The target is a DUF6624 domain-containing protein from Streptomyces.

Target sequence: MSAVDADNVAWLQKVIEHLGWPGHTCVGMEAARAAWLIAQHADEHREFQERALVLLRAAVEAGEAESWQLAYLTDRCLIRWQESQLYGTQYRGAPLPIAEVEGLDERRAAVGLEPHAEYDARMRAL

Starting binder sequence: ETKEGEWKNSRGNTARFRLVKQGDKYKLYIDFYDSDGDKTDSISRDVYSLSFLALFYNAKKLN

The two are predicted to dock like this:
């Protein structure tokens, strides 16, 4: 666990306590993206990450965050729960297990993600 | 170099922040206010993470 990541989570929690999830209207799209990224990487803070998932879902429903951000965080939480992911966003050399593979690209398209084969090609080129 | 900004949610709660470059790092100051304008909290911290820095450095003032 990085001490920097723990600090980031603590201070984002302060922002959330006073203002709620930092959505597009409040902080702008780029700052909202930064808040999502902090939550996405908060694996060592399970309760916060799961709370952020609930808050991010509500923000997406209100038009205050992007559906693809929710897809990524959903997959991250599923992997942490030792479950198959839904959108194929999480990798360890290769994609971690994906549930209901036959519907994968439909689910990805619904949240604005490119077909999984294209994403996979980029991930393998890294 | 200093960047200042303000975030206000739909309930009127406000964060006024100031991001100050200090050599190779930044220090962030945030004052929180309730909807009546009363200060409810004040914090400061050193910023080392690009993700955290981006949360405030790239923030835009919203009117």
């Amino acid at each position: 666990m990085s001490a920097v990541d723990a600090d980031n989570v603590a201070w984002l929690q302060k922002v959330i306590e006073h203002l709620g999830w930092p959505g597009h209207t409040c902080v702008g799209m780029e700052a909202a993206r930064a808040a999502w990224l902090i939550a996405q990487h908060a694996d060592e803070h399970r309760e916060f990450q799961e709370r952020a998932l609930v808050l991010l879902r509500a923000a997406v429903e209100a038009g205050e965050a992007e559906s693809w951000q929710l897809a990524y965080l959903t997959d991250r939480c599923l992997i942490r729960w030792q479950e198959s992911q839904l959108y194929g966003t999480q990798y360890r050399g290769a994609p971690l297990p994906i549930a209901e593979v036959e519907g994968l690209d439909e689910r990805r398209a619904a949240v604005g993600l490119e077909p999984h084969a294209e994403y996979d090609a980029r991930m393998r080129a890294l | 170099e200093t960047k200042e900004g303000e975030w206000k949610n739909s309930r009127g709660n406000t964060a006024r922040f100031r991001l100050v470059k200090q050599g190779d790092k930044y220090k962030l100051y945030i004052d929180f206010y309730d909807s009546d304008g009363d200060k409810t909290d004040s914090i400061s911290r050193d910023v080392y993470s690009l993700s955290f820095l981006a949360l405030f450095y790239n923030a835009k003032k919203l009117n």

All structures and binding effects described here were predicted by computation, not measured in a laboratory.

## Round 1: N13A+I43Y+L53P

The N13A+I43Y+L53P variant was predicted to bind far more strongly than the starting design. On the binder's fourth strand, I43 had packed against target W11, and the larger tyrosine reached K14 as well. In the binder's loop, P53 met target E30, where leucine had made no steady contact. Position 13 only grazed the target before and after. The pose also shifted, bringing binder W7 onto target W11, so no single substitution could take the credit. All three entered the working design.

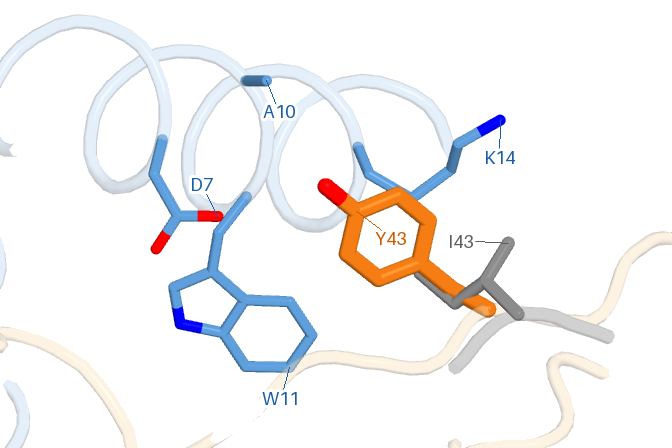
I43Y beside target D7, A10, W11 and K14, with the old side chain gray, the new one orange and target residues blue. Only one of the repeated predictions is pictured each time, with dashes for its possible hydrogen bonds; the text counts only contacts that most of the models share.

## Round 2: R45P+F52G+Y57W

The bottom line on R45P+F52G+Y57W was much poorer predicted binding. Binder R45, on the fourth strand, had formed a salt bridge with target D7, hydrogen-bonded to N8 and packed on W11; proline did none of this. Glycine gave up the loop's contact between F52 and target A31. In a shifted pose, W57 lay against target W11, abandoning the tyrosine's contacts with L37, I38 and H41. Any of these losses could have mattered, and the variant was dropped.

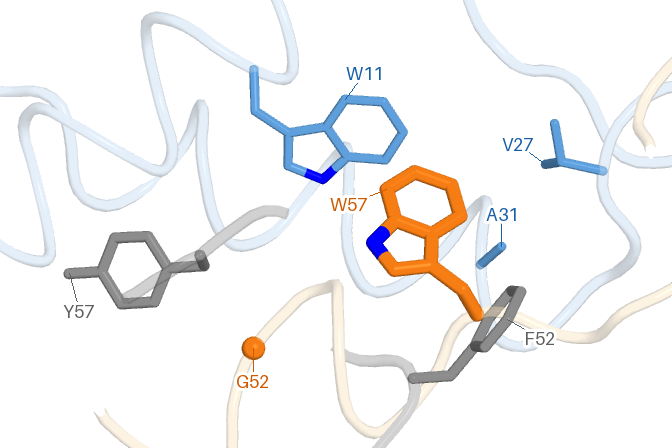
Y57W and F52G near target W11, V27 and A31, with the old binder laid onto the new pose.

## Round 3: W7Y+K8L+A15N

W7Y+K8L+A15N probably impaired binding severely and was discarded. No reliable pose emerged, leaving only the old contacts to interpret. Binder W7, on the first strand, had covered target W11, L19, C26 and V27, whereas binder K8 and A15 had hardly touched the target. Losing the broad tryptophan ring was a plausible cause, though the other substitutions might have disturbed the binder's sheet.

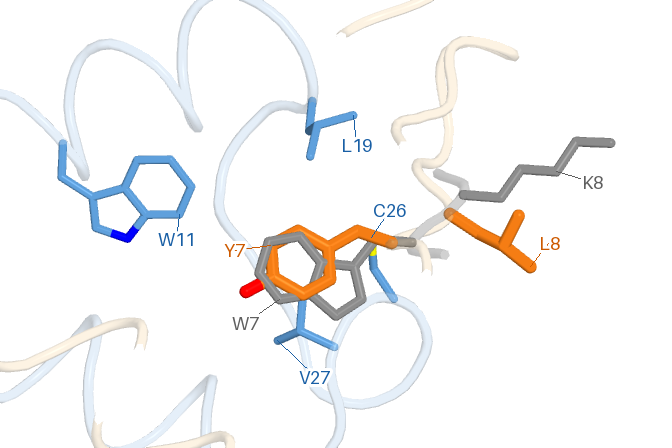
W7Y and K8L with target W11, L19, C26 and V27.

## Round 4: A13S+I30K

In the A13S+I30K variant, modelled binding was far weaker than in the working design, which stayed unchanged. Serine, like alanine, only brushed target H18 and L19. On the binder's third strand, K30 still packed against target W11, but it brought a charge to a spot that isoleucine had kept nonpolar. That may explain why the pose shifted and binder W7 lost target L19 and C26, although the lysine was not tested alone.

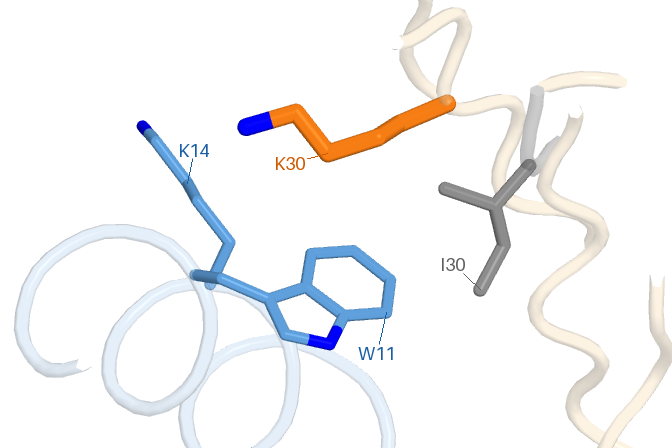
I30K next to target W11 and K14.

## Round 5: T40V+L55Y

For T40V+L55Y, the verdict was improved predicted binding, and both substitutions were kept. Each actually gave up a hydrogen bond: binder T40's to target H18, and the L55 backbone's to target W11. The new side chains made only glancing contacts, V40 with H18 and Y55 with A31. However, binder F56 took over the backbone bond to W11 and gained target I38, while P53 moved from target E30 to A34. The benefit may therefore have come from a better-seated loop.

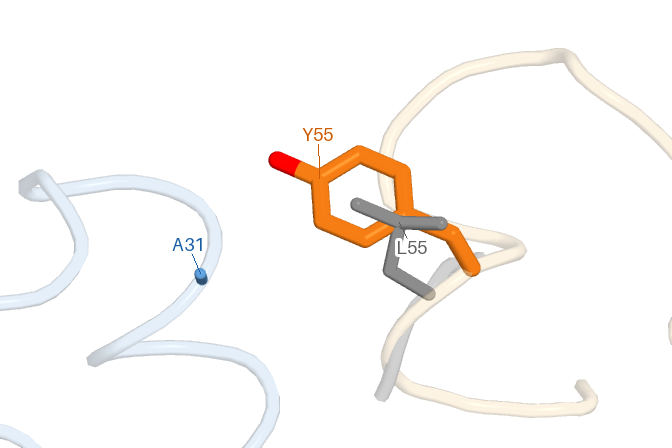
L55Y near target A31.

## Round 6: F52Q+L62V

F52Q+L62V was a probable large setback and was not retained. Binder F52 had packed on target E30, while L62, near the chain's end, had no steady partner. The variant gave no trustworthy pose. A polar glutamine may have served poorly in place of the hydrophobic ring, but an indirect effect of valine could not be excluded.

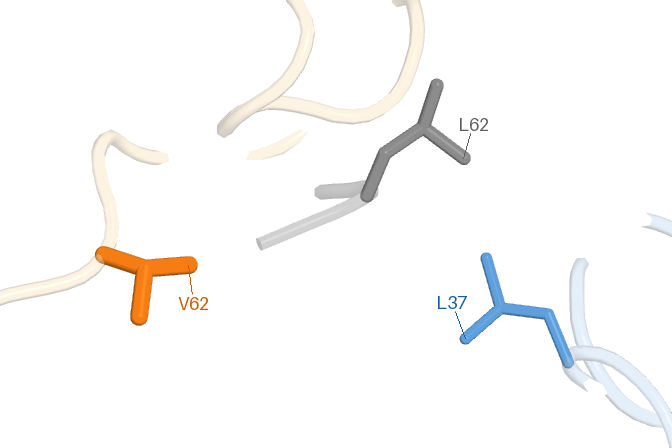
L62V near target L37, with the variant laid onto the earlier design's pose.

## Round 7: F56L

With F56L, the association was predicted to be weaker than in the working design. This loop phenylalanine had reached target W11, L12, P22, A31, A34, A35 and I38. Leucine retained only W11 and A31, and the backbone hydrogen bond to W11 disappeared. Both side chains are hydrophobic, so size and shape were the likely difference, with the ring filling a space that leucine could not. F56 stayed.

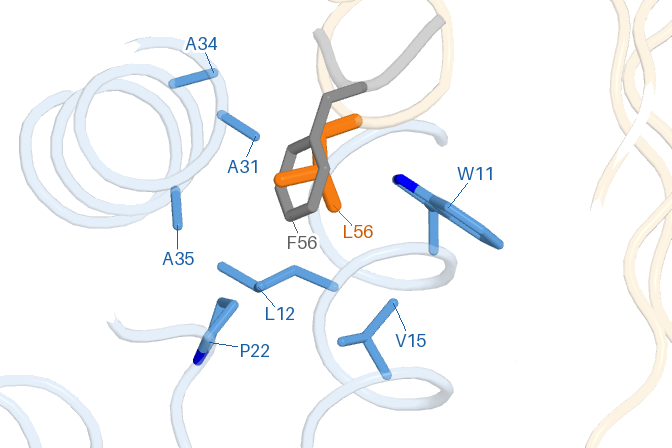
F56L among target W11, L12, V15, P22, A31, A34 and A35.

## Round 8: Y43I

Y43I came down to poorer computed binding, so tyrosine remained. This reversal isolated one substitution from round 1 and showed that the predictions favored Y43 in its own right. The contacts explained little, since isoleucine also touched target W11 and K14, although binder F32 lost K14. The tyrosine ring may have supported the lysine's long side chain better.

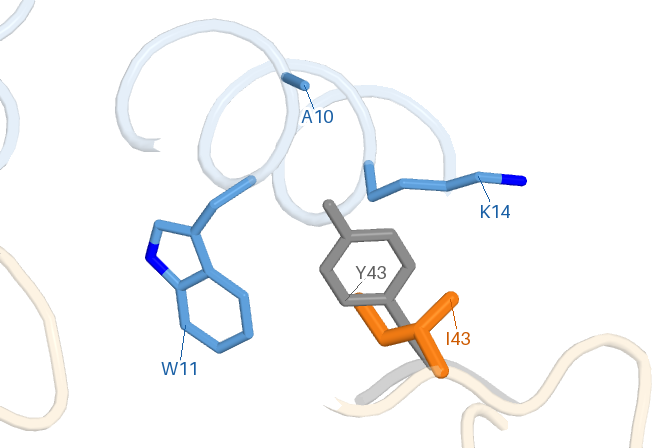
Y43I beside target A10, W11 and K14.

## Round 9: R45M+Y57W

Against this target, R45M+Y57W was a probable major impairment and was set aside. Methionine packed on target D7 and W11 but could not reproduce arginine's salt bridge or hydrogen bond. Binder W57 lost the tyrosine's hydrogen bond to target H41 and, as the pose shifted, settled against W11, L12, A31, A34 and A35. That had been the territory of binder F56, which lost several contacts. The tryptophan's extensive packing thus seemed to come at its neighbor's expense.

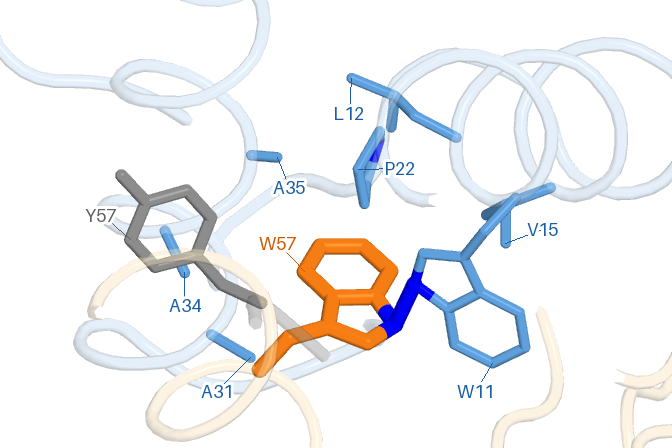
Y57W among target W11, L12, V15, P22, A31, A34 and A35.

## Round 10: R45F+P53M+N63Q

The R45F+P53M+N63Q variant was expected to hold the target far more weakly than the working design, and was rejected. Binder F45 touched all three of arginine's target partners, D7, N8 and W11, but without the polar bonds. M53 lost proline's contact with target A34, and binder position 63 had no steady contact either way. The pose shifted, and binder F56 lost its backbone bond to W11. Reaching the same residues with different chemistry was apparently not enough, though P53M may have contributed.

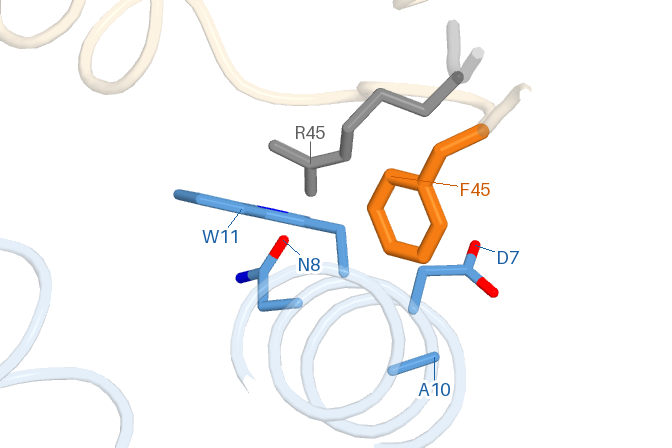
R45F with target D7, N8, A10 and W11.

## Round 11: W7M+T14S

The upshot of W7M+T14S was poorer predicted binding, and neither substitution was kept. Methionine preserved the binder's contacts with target L19 and V27 but lost W11 and C26. Binder position 14 only skimmed target L19 as either residue. Binder F56 also stopped packing on target W11, L12 and A34. A slim, flexible chain was probably an incomplete replacement for tryptophan's flat surface.

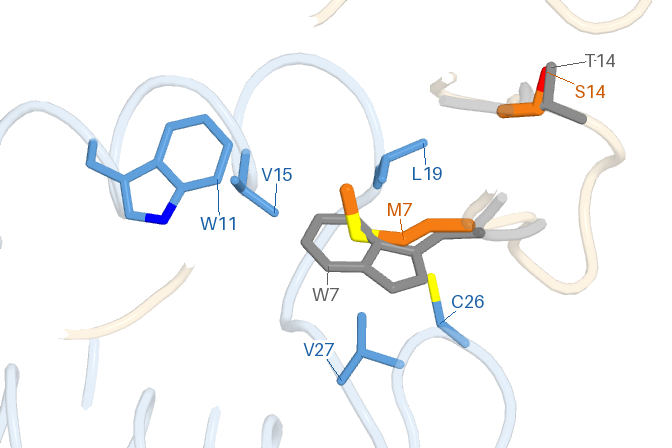
W7M and T14S with target W11, V15, L19, C26 and V27.

## Round 12: K8E+F32M

K8E+F32M probably did substantial harm to binding and was abandoned. On the binder's third strand, F32 had packed on target K14, V15 and H18; methionine missed V15. Binder D41 lost its hold on H18, and new hydrogen bonds to that histidine from the backbone of binder T14 and Y33 apparently did not compensate. Binder position 8 still barely reached target C26, but its charge reversal could also have mattered.

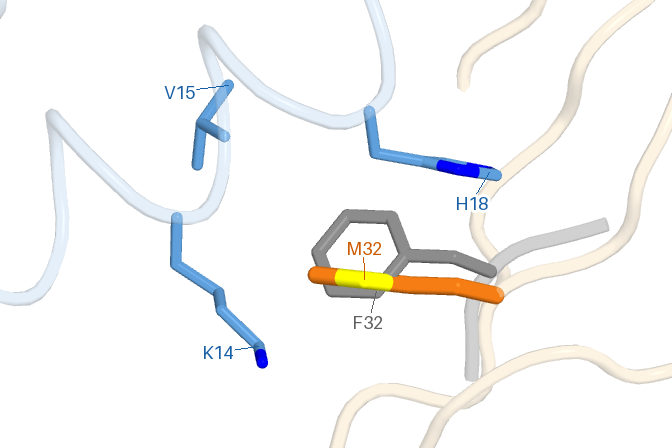
F32M against target K14, V15 and H18.

## Round 13: R45L

In the R45L variant, computed binding was far weaker than in the working design, so arginine stayed. Here position 45 changed alone. Leucine still packed on target W11 but lost the salt bridge to D7 and the hydrogen bond to N8, and binder F56 again lost its backbone bond. Together with the proline, methionine and phenylalanine variants, this suggested that the site needed arginine's charged, hydrogen-bonding tip as well as its nonpolar stem.

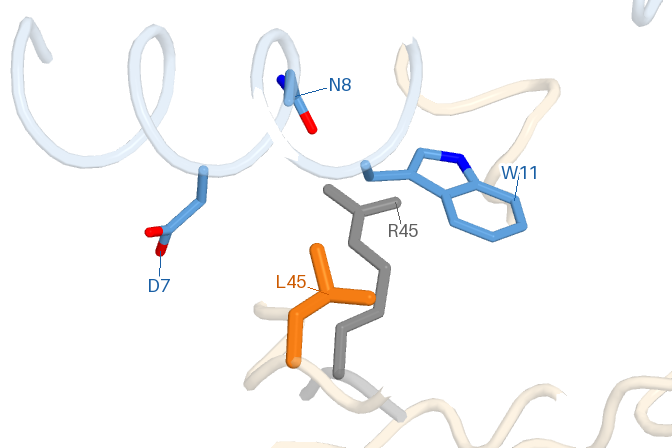
R45L beside target D7, N8 and W11.

## Round 14: F52L

The bottom line on F52L was better predicted binding, and leucine joined the working design. Binder F52 had packed on target E30; L52 reached both E30 and A31, although binder P53 lost target A34. A compact, branched side chain may have fitted this stretch of helix more closely. That reading agreed with the poorer glycine and glutamine variants, neither of which offered a comparable hydrophobic group here.

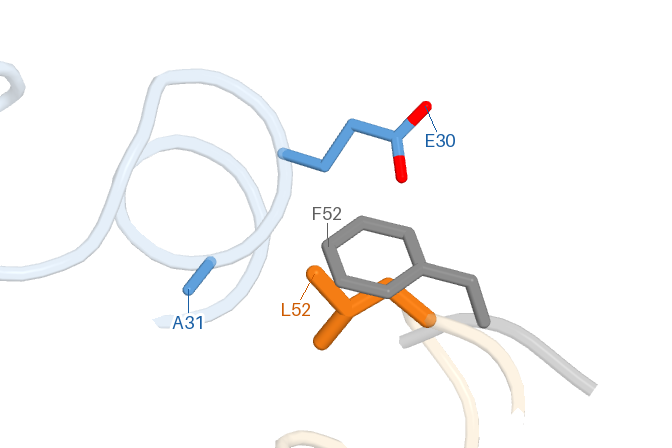
F52L against target E30 and A31.

## Round 15: S10P

S10P was probably a wash for binding and was not adopted. This binder loop position made no steady target contact as serine or proline. The loop seemed to tolerate proline's restricted backbone without benefiting from it.

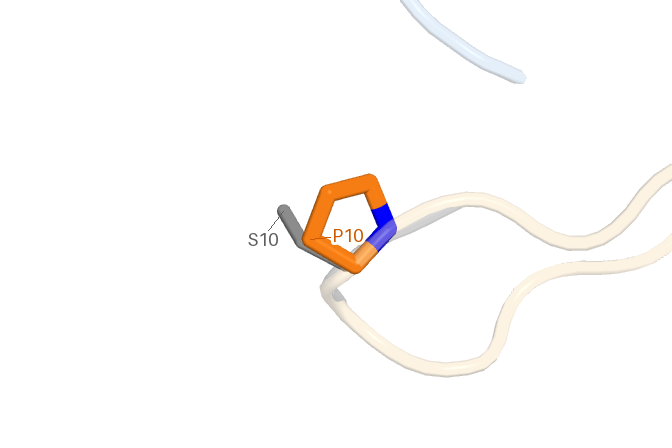
S10P, with no target residue close enough to be drawn.

## Round 16: W7M+K8R+T14S

With W7M+K8R+T14S, predicted binding fell far below that of the working design, which stood. As in round 11, binder M7 lost target W11 and C26, while binder positions 8 and 14 remained peripheral. In addition, binder F32 lost target V15, and L52 lost E30 and A31. The steeper decline could not be pinned on K8R, because the working design had since acquired L52.

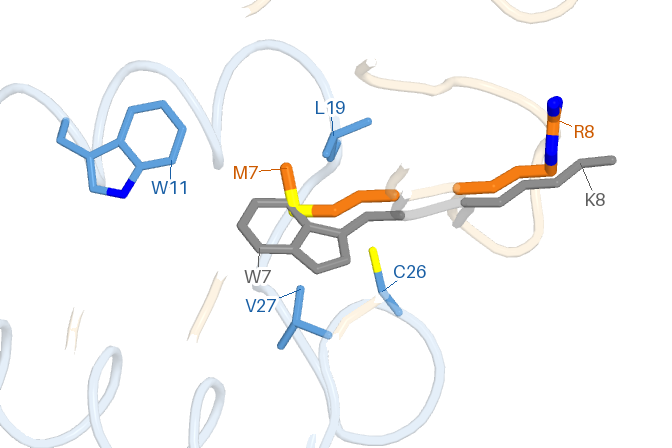
W7M and K8R with target W11, L19, C26 and V27.

## Round 17: F32D+D41H

F32D+D41H amounted to much poorer modelled binding and was discarded. No dependable pose was found. Binder D41 had formed a salt bridge with target K14 and a hydrogen bond with H18, despite lying near the like-charged E17. Histidine removed that negative charge, while aspartate at binder position 32 replaced a ring that had covered target V15. Either change could have undone this part of the interface.

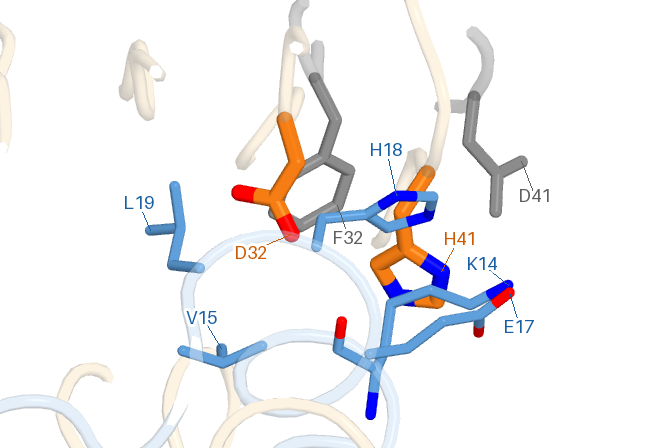
D41H and F32D near target K14, V15, E17, H18 and L19, with the variant laid onto the earlier design's pose.

## Round 18: S49D

S49D was a probable impairment to binding, so serine remained. Neither residue at this binder loop position held a steady target contact, though nearby L52 lost target A31. The added charge may have altered the loop, but the contacts offered no direct explanation.

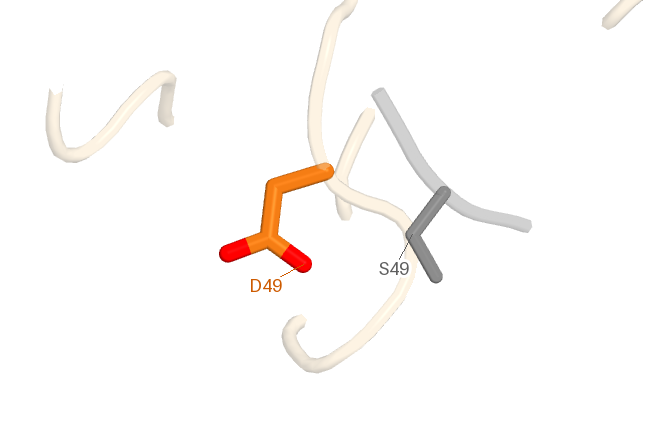
S49D, with no target residue near enough to be shown.

## What the predictions favor

The best design was the one from round 14, carrying N13A+T40V+I43Y+F52L+L53P+L55Y. It had a confidently modelled interface and was predicted to bind far better than the start.

Final binder sequence: ETKEGEWKNSRGATARFRLVKQGDKYKLYIDFYDSDGDKVDSYSRDVYSLSLPAYFYNAKKLN

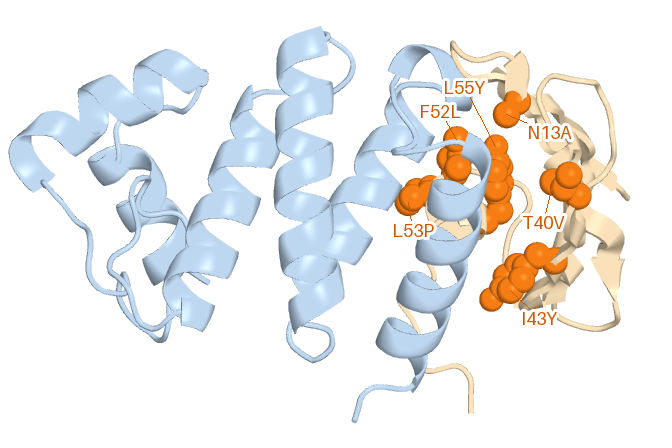
The whole final complex, with the target pale blue, the binder pale orange and side chains that differ from the start as orange spheres.

The predictions favored a binder that surrounded target W11 with nonpolar surface, supplied by W7, L28, I30, Y43, F56 and the stem of R45. Large rings were preferred at binder position 7, facing target L19, C26 and V27; at 32, facing K14, V15 and H18; at 43, facing K14; and at 56, facing L12, A31, A34, A35 and I38. Size was not always an advantage: leucine beat phenylalanine at binder position 52, and both variants with tryptophan in place of Y57 fared badly.

Polar partners flanked this core. Binder R45 paired with target D7 and N8, D41 with K14 and H18, and Y57 with H41. Binder N58 added hydrogen bonds to target D7 and N8, and N9 to the backbone of L19, though neither was varied.

The predictions argued most directly against making binder position 45 nonpolar, shrinking the rings at 43 or 56, and placing aspartate at 49. Variants that replaced W7 or F32, or put a charge at 30 or 32, also fared worse, but those substitutions always came with others and so carried less certain lessons.